The target is ParE, a plasmid stabilization system protein from an unclassified Bosea, and the binder is a nanobody.

Target sequence: MKVHWSSRALAEIDTIFAFVAAADRALAERLTFEIEARAAKMAEYPEMGRPGRVDGTREFVVTGTPYIIPYRVRDGRVEILAALHASREWPDHL

Starting nanobody: QVQLVESGGGLVQTGGSLRLSCAASGRTSSIFAMGWFRQAPGKEREFVSSIGRLLGNTFYANSVKGRFTISRDNAKNTVYLQMNSLKAEDTAVYYCAAAEPGSSDPYSPSAYDYWGQGTQVTVSS

The predicted pose of the binder on its target:
Amino acid sequence: MKVHWSSRALAEIDTIFAFVAAADRALAERLTFEIEARAAKMAEYPEMGRPGRVDGTREFVVTGTPYIIPYRVRDGRVEILAALHASREWPDHL
Amino acid sequence: QVQLVESGGGLVQTGGSLRLSCAASGRTSSIFAMGWFRQAPGKEREFVSSIGRLLGNTFYANSVKGRFTISRDNAKNTVYLQMNSLKAEDTAVYYCAAAEPGSSDPYSPSAYDYWGQGTQVTVSS
């Protein structure tokens, strides 16, 4: 199954990278590598993520970080919807 | 399950350029990253560069930043390493590597599950 990255998700990943890299560039690099690896895993096993906070979504936690990646399976693809901090207010819809 | 075939190595003078290619075949749908390591005689294999298949994030060893550029053609399951401003210390066998989802340090050889046979790059003065 293929992965589709929403424009929101890409912008949010860039923002997370910039924020983390200001303090620790190596950590920011490992974080984005991990996000990519987990998205690839969701494309193979789309039911591995937990039911999402936003109705109609699933999500996975980026291990060892407060970041969560909501996704859904639609049109035979895994759609990566956002990259959000667990403690922040989330949008009502994705 | 995945086969990697490097090409583009050769002999070049200091300050010259080479472009390496690595084509993946087999079960390539499971690969999320491809990259390059190199090994000079008597040294350990060292990271050069890698690129993510999905996001296109790039990673470079400090010794090659600004001189080497990694790129990809996902339709051909191929990655390229453009090597400019070559130095004698770049002389090595260059190995293509590919990663399945798993442990997640792009700089570590242990992150990469598949390896090519290598292509020799020799930089002479």
């Amino acid at each position: 199954m293929k992965v589709h990255w929403s424009s929101r998700a890409l912008a949010e990943i860039d923002t997370i990278f910039a924020f983390v890299a200001a303090a620790d560039r190596a950590l920011a690099e490992r974080l984005t590598f991990e996000i990519e690896a987990r998205a690839a895993k969701m494309a193979e096993y789309p039911e591995m993520g937990r039911p999402g906070r936003v109705d109609g979504t699933r999500e996975f936690v980026v291990t060892g970080t407060p970041y969560i990646i909501p996704y859904r399976v639609r049109d035979g693809r895994v759609e990566i919807l956002a990259a959000l901090h667990a403690s922040r207010e989330w949008p009502d819809h994705l | 399950q995945v086969q990697l075939v490097e090409s583009g190595g050769g002999l070049v003078q200091t300050g010259g350029s080479l472009r390496l290619s690595c084509a993946a075949s087999g079960r390539t749908s499971s690969i999320f990253a491809m990259g390059w390591f190199r090994q000079a005689p008597g040294k350990e294999r060292e990271f050069v560069s890698s690129i993510g298949r999905l996001l296109g994030n790039t990673f470079y060893a400090n010794s090659v930043k600004g001189r080497f550029t990694i790129s990809r053609d996902n339709a051909k399951n191929t990655v390229y390493l453009q090597m400019n401003s070559l130095k004698a210390e770049d002389t090595a066998v260059y190995y293509c590597a590919a990663a399945e989802p798993g442990s997640s340090d792009p700089y570590s050889p242990s992150a990469y599950d598949y390896w090519g046979q290598g292509t020799q790059v020799t930089v002479s003065s």

The site is largely helical: the starting design meets the target from E29 to K41, with F33 and E36 near the center, and also reaches the strand bearing W5. Numbering is sequential along each chain, not by an antibody scheme, and all substitutions are in the binder. The structures and binding effects described here are computed, not measured.

## Mutant 1: F32→I, L55→A

Binder F32 in CDR1 lies against target F33, E36 and A37. L55 in CDR2 contacts target W5 and E36, with a backbone hydrogen bond to E36. Predicted affinity is far lower than for the starting design, which remains the running best. No reliable pose emerges; both side chains shrink, possibly leaving gaps.

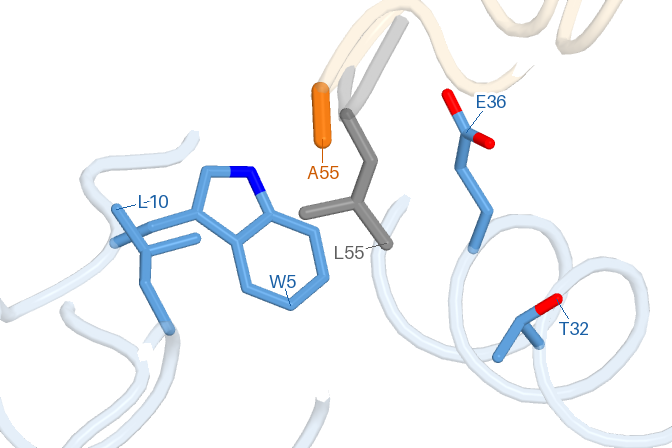
L55→A overlaid on the earlier pose near target W5 and E36, with the old side chain gray, the new one orange and target residues blue. These views use one predicted model apiece and draw its polar contacts as dashes; the text follows the consensus of the predictions, so the two can differ.

## Mutant 2: F32→W, Y112→N

The ring over target F33, E36 and A37 grows, while CDR3 loses Y112, which only grazes target F33. The pair is predicted to be severely damaging and is dropped. Without a dependable pose, neither substitution can be singled out.

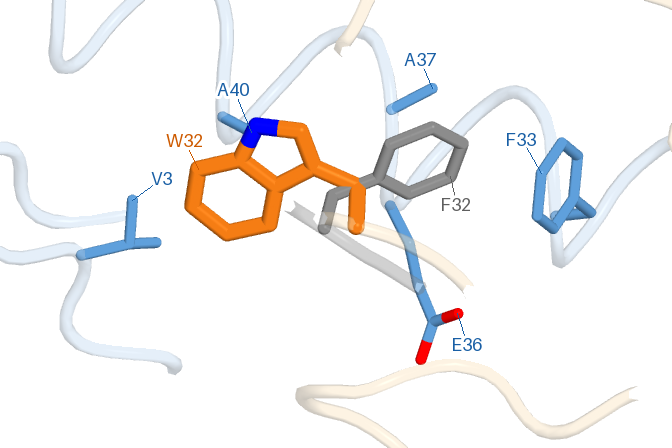
F32→W beside target F33, E36, A37 and A40.

## Mutant 3: F32→Y, F59→Y

Both rings gain a hydroxyl. Each rests on target F33, and F59 in CDR2 also meets target E29. By the model, this mutant is much less likely to bind, and it is discarded. Its placement is uncertain, but burying an unpaired hydroxyl could be costly.

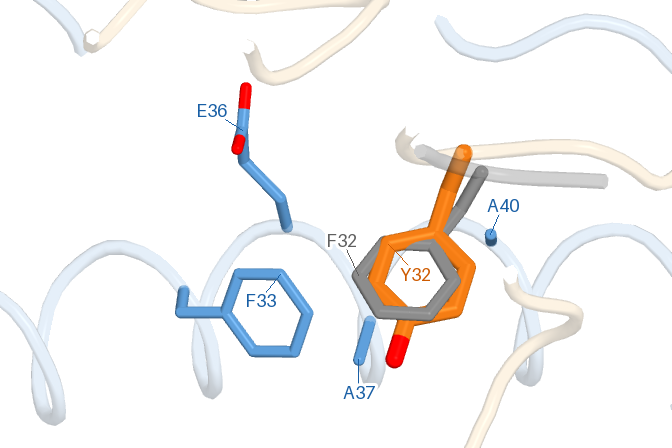
F32→Y beside target F33, E36 and A37.

## Mutant 4: F32→W, D105→Q

Tryptophan at binder position 32 now accompanies neutralization of D105, a CDR3 residue lying against target R30. Predicted affinity falls sharply, and neither is kept. The pose is unresolved; crowding by tryptophan or lost attraction to R30 could contribute.

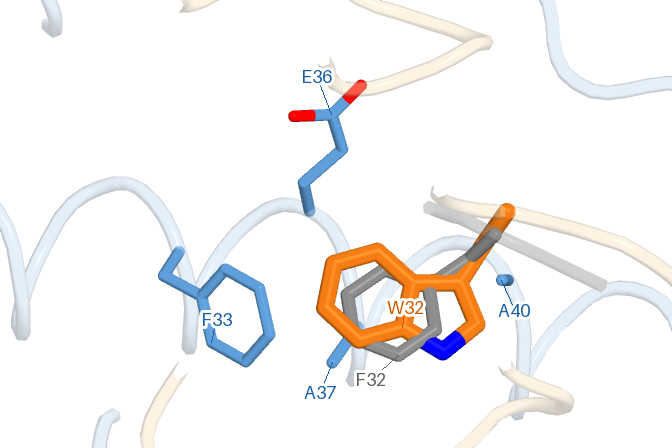
F32→W near target F33, E36, A37 and A40.

## Mutant 5: F32→I, L54→I

Alongside the change at F32, isoleucine replaces CDR2 L54, which contacts target V3, W5, E36, A39 and A40 and hydrogen-bonds to E36 through its backbone. The pair is predicted to impair binding greatly and is set aside. No convincing complex results, perhaps because side chains branched near the backbone fit poorly here.

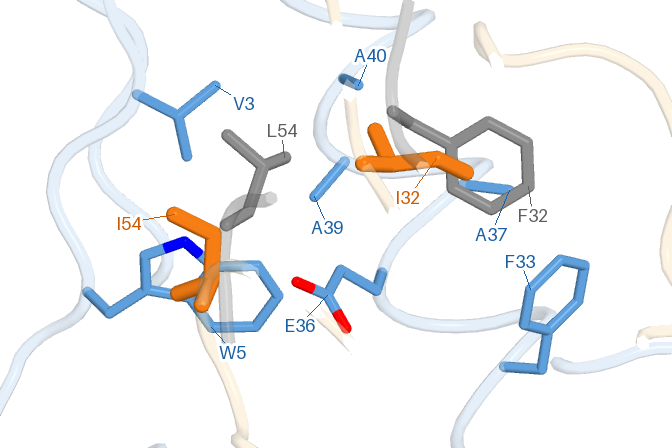
L54→I and F32→I among target V3, W5, F33, E36 and A40.

## Mutant 6: G52→L, Y107→R

G52 in CDR2 hardly reaches target E36, while Y107 in CDR3 contacts and hydrogen-bonds to target E29. Predicted affinity is higher, and this mutant becomes the running best.

L52 settles against target T32, F33 and E36, and R107 forms a salt bridge with E29. Binder A111 gains contact with target F33, while L54 loses target V3. Filling empty space and pairing opposite charges may both help.

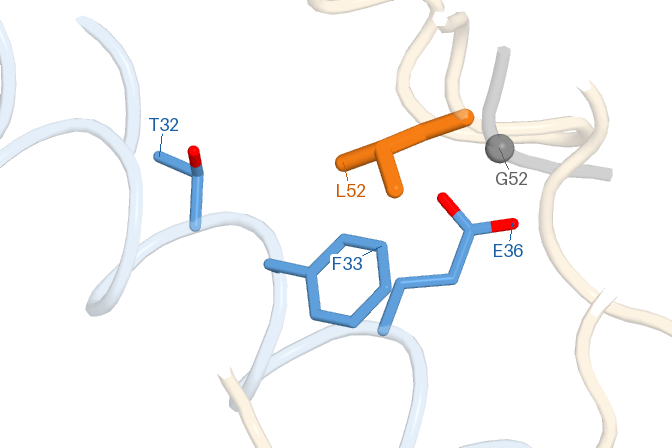
G52→L beside target T32, F33 and E36.

## Mutant 7: Y112→V

Binder Y112, at the fringe of target F33, is replaced alone. The substitution is predicted to be highly damaging and is not retained. No trustworthy pose is found, and so faint a contact does not explain the loss. The tyrosine may support the shape of CDR3.

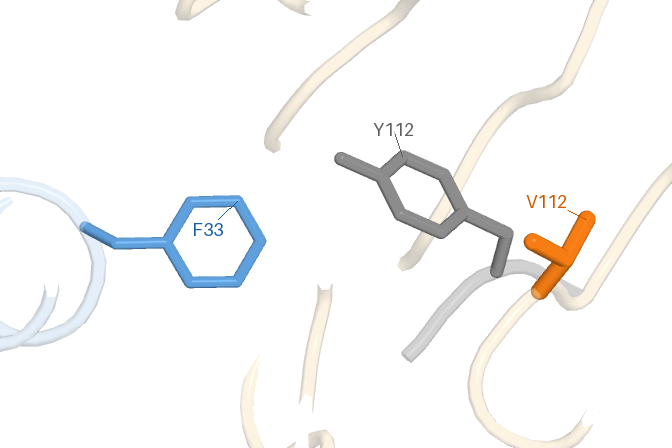
Y112→V overlaid on the earlier pose near target F33.

## Mutant 8: F32→L, F59→W

Of these two binder rings bordering target F33, one becomes aliphatic and the other larger. The model makes binding much less likely, so the running best stands. With the pose uncertain, lost aromatic contact at 32 and crowding at 59 are both possible.

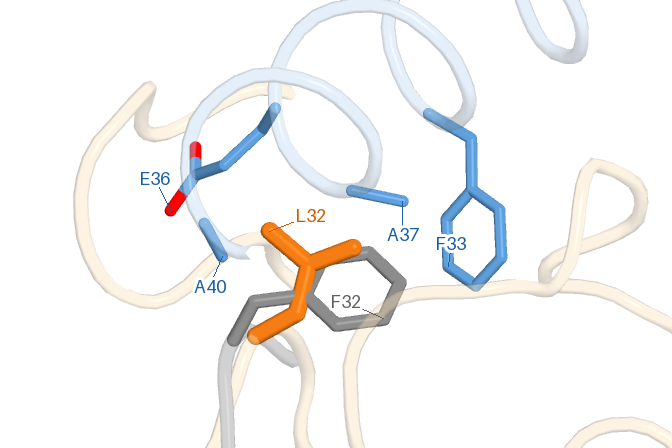
F32→L overlaid on the earlier pose near target F33, E36 and A37.

## Mutant 9: L54→P, L55→V

Both leucines contact target W5 and make backbone hydrogen bonds to target E36. Predicted affinity is far lower, and the leucines stay. The model cannot place this mutant reliably. Proline lacks a backbone NH and restricts the loop, which could disrupt the grip on E36.

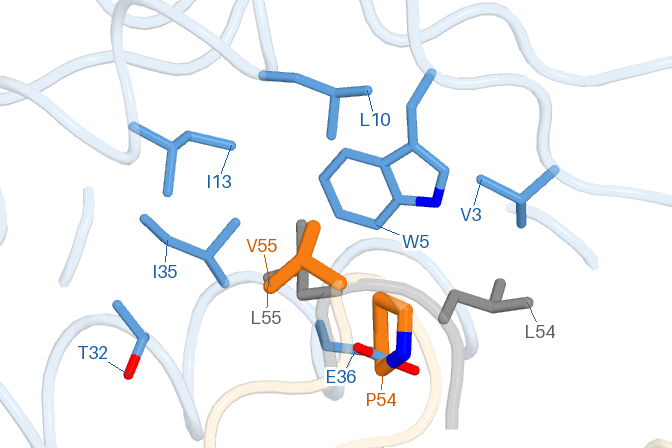
L54→P and L55→V overlaid on the earlier pose near target W5, I35 and E36.

## Mutant 10: L52→G, S110→D

L52, lying on target T32, F33 and E36, reverts to glycine; S110 in CDR3 has no stable target contact. The pair is predicted to impair binding and is dropped.

G52 only brushes target E36, and D110 finds no steady partner. Binder L55 gains target I13, but the side contacts of L54 with target E36 and of A111 with target F33 disappear. Lost packing at 52 is a plausible cause.

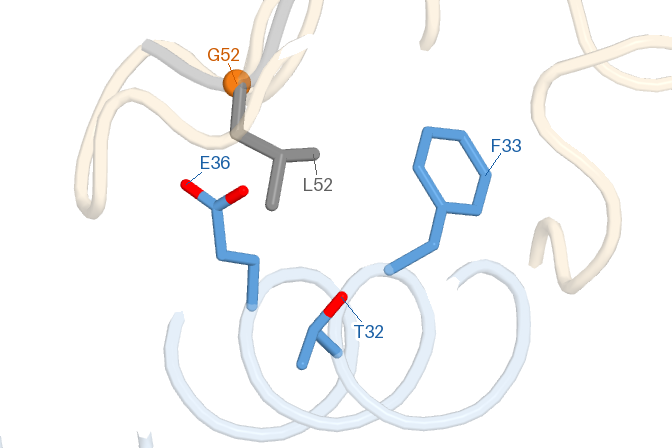
L52→G beside target T32, F33 and E36.

## Mutant 11: L52→Y, S104→G

A larger ring replaces L52 over target T32, F33 and E36, while CDR3 S104, which skims target R30, F33 and E34, loses its side chain. This mutant is far less likely to bind, by the model, and is discarded. Its pose is undetermined; tyrosine may overfill the space, or glycine may loosen CDR3.

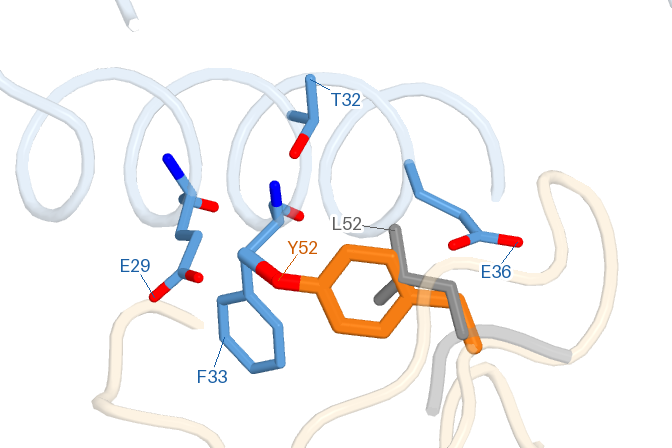
L52→Y among target E29, T32, F33 and E36.

## Mutant 12: S104→R

The same lightly contacting serine is now replaced alone. Predicted affinity drops steeply, and serine is retained. No credible pose emerges despite the nearby acidic target E34. Arginine may be too bulky for this turn of the loop, or repelled by target R30.

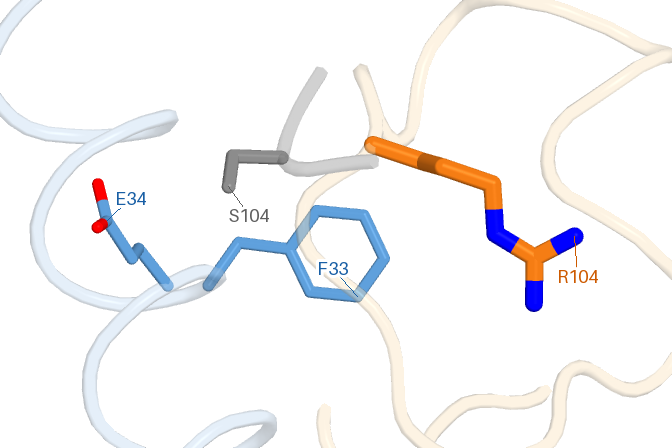
S104→R near target F33 and E34.

## Mutant 13: D105→E, R107→E

Binder D105 now lightly touches target R30 and F33, and R107 pairs with target E29. The substitutions are predicted to be strongly damaging and are not kept. Although the pose is unreliable, turning a salt bridge into two facing negative charges is a likely contributor.

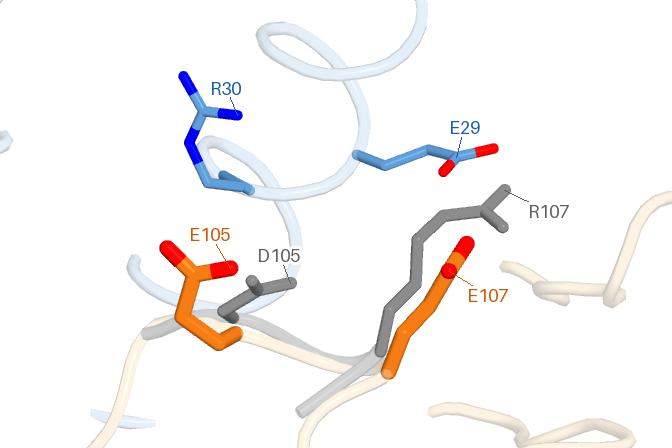
D105→E and R107→E near target E29 and R30.

## Mutant 14: R53→L, F59→G

In CDR2, R53 makes a backbone hydrogen bond to target E36, and F59 rests on target E29 and F33. Predicted affinity is much higher, making this the new running best.

L53 just grazes E36 and G59 just grazes E29, while binder N57 gains contact with target F17. Removing the ring may let CDR2 settle toward F17, but the contacts explain so large a gain only partly, and neither substitution is tested alone.

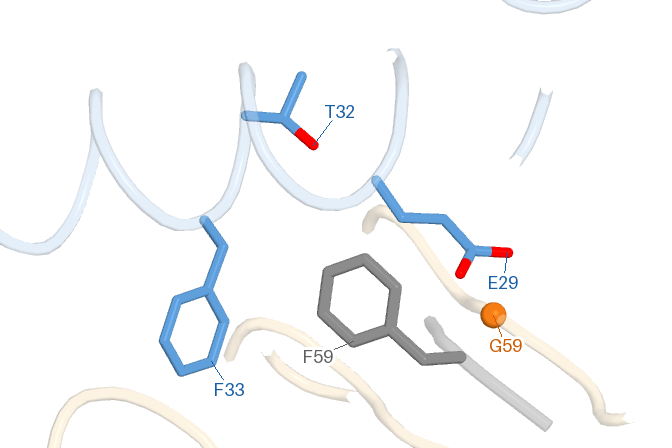
F59→G beside target E29, T32 and F33.

## Mutant 15: A33→L, N57→I

Binder A33 in CDR1 sits against target F33, and N57 in CDR2 against target F17 and T32. The pair is predicted to impair binding severely, leaving the running best unchanged. No firm pose is obtained. Leucine may not fit where alanine already touches the target, though isoleucine could also be responsible.

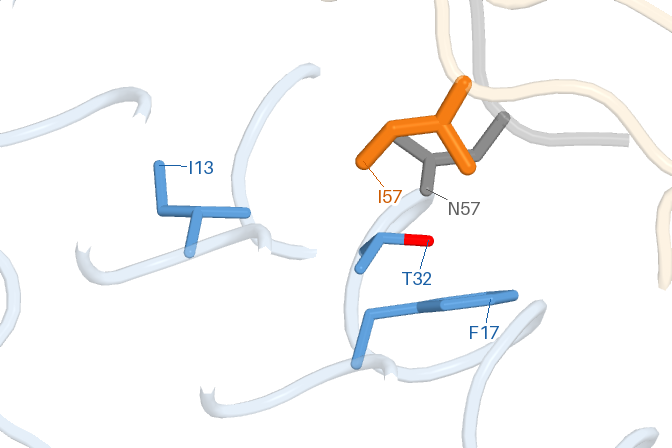
N57→I near target I13, F17 and T32.

## Mutant 16: L52→G

The leucine covering target T32, F33 and E36 is removed, this time alone. By the model, binding is much less likely, so L52 stays. Glycine keeps only a faint contact with E36, and binder N57 loses target F17. This isolates the value of L52 in this design, where it probably both fills space and positions CDR2.

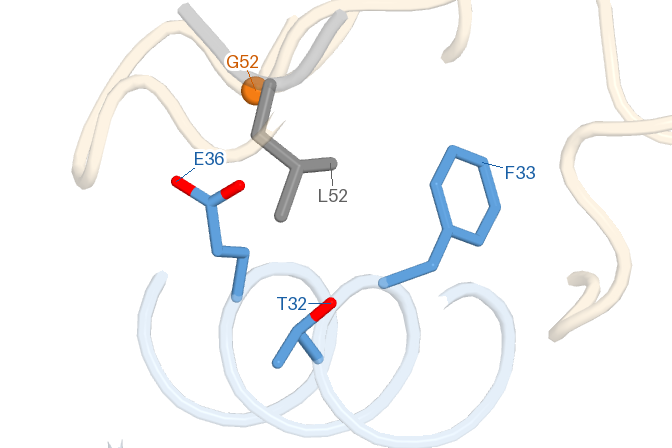
L52→G near target T32, F33 and E36.

## Mutant 17: F32→Y, P106→W

Binder F32 contacts target F33, E36 and A37, while CDR3 P106 lies on target E29, R30 and F33. Predicted affinity is far lower, and both original residues remain. The complex is poorly defined; replacing a compact, rigid proline with tryptophan could distort CDR3, and the added hydroxyl may also cost.

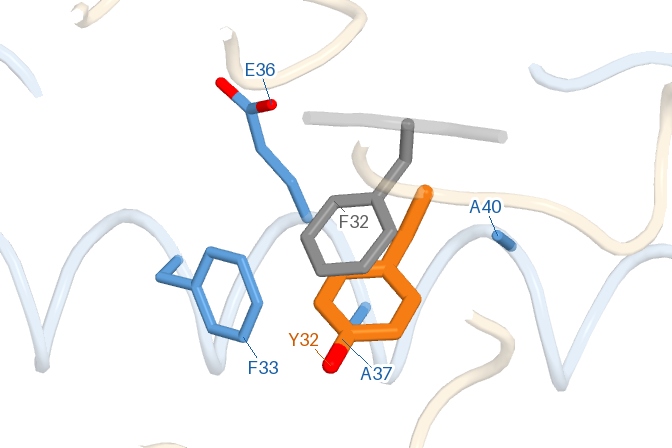
F32→Y near target F33, E36, A37 and A40.

## Mutant 18: N57→Y

Binder N57, resting on target F17 and T32, is replaced alone. The substitution is predicted to be advantageous and is carried forward.

Y57 keeps both contacts, adds target I13 and D14, and hydrogen-bonds to both the side chain and backbone of D14. Tyrosine likely suits this patch because its ring covers nonpolar surface while its hydroxyl reaches polar partners.

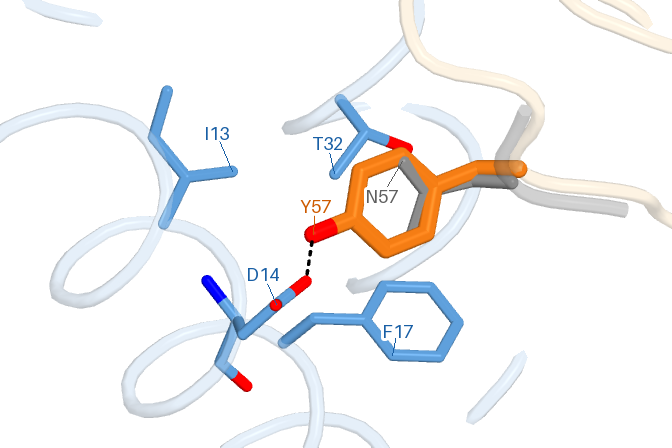
N57→Y among target I13, D14, F17 and T32.

## The final design and what the target wants

Mutant 18 is the best overall, carrying G52→L, R53→L, N57→Y, F59→G and Y107→R. Its modelled interface is confident, and its predicted affinity is far above that of the starting design.

Final nanobody: QVQLVESGGGLVQTGGSLRLSCAASGRTSSIFAMGWFRQAPGKEREFVSSILLLLGYTGYANSVKGRFTISRDNAKNTVYLQMNSLKAEDTAVYYCAAAEPGSSDPRSPSAYDYWGQGTQVTVSS

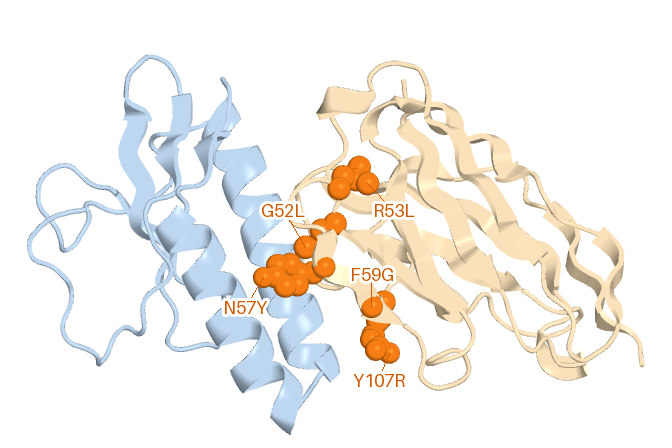
The final complex, with the target pale blue, the binder pale orange and side chains that differ from the start as orange spheres.

The predictions favor close nonpolar packing around target F33, supplied by binder F32, A33, L52, P106 and A111. Binder L54 and L55 cover target W5 and hold E36 through backbone hydrogen bonds. Around this core, the model prefers tyrosine at 57 for target I13, D14 and F17, and a positive side chain at 107 opposite target E29. L53 and G59 are favored as a pair. Support is most direct for L52 and Y57, each tested by a single substitution.

The predictions argue against emptying position 52, placing arginine at 104 or replacing Y112 with valine, even though the last two positions scarcely contact the target. An acid at 107, changes to the leucines at 54 and 55, and bulk at 33 or 106 also look unfavorable, though only in combinations. Every mutant that replaces F32 has much lower predicted affinity, but each carries a second substitution, so keeping phenylalanine is prudent rather than shown to be essential.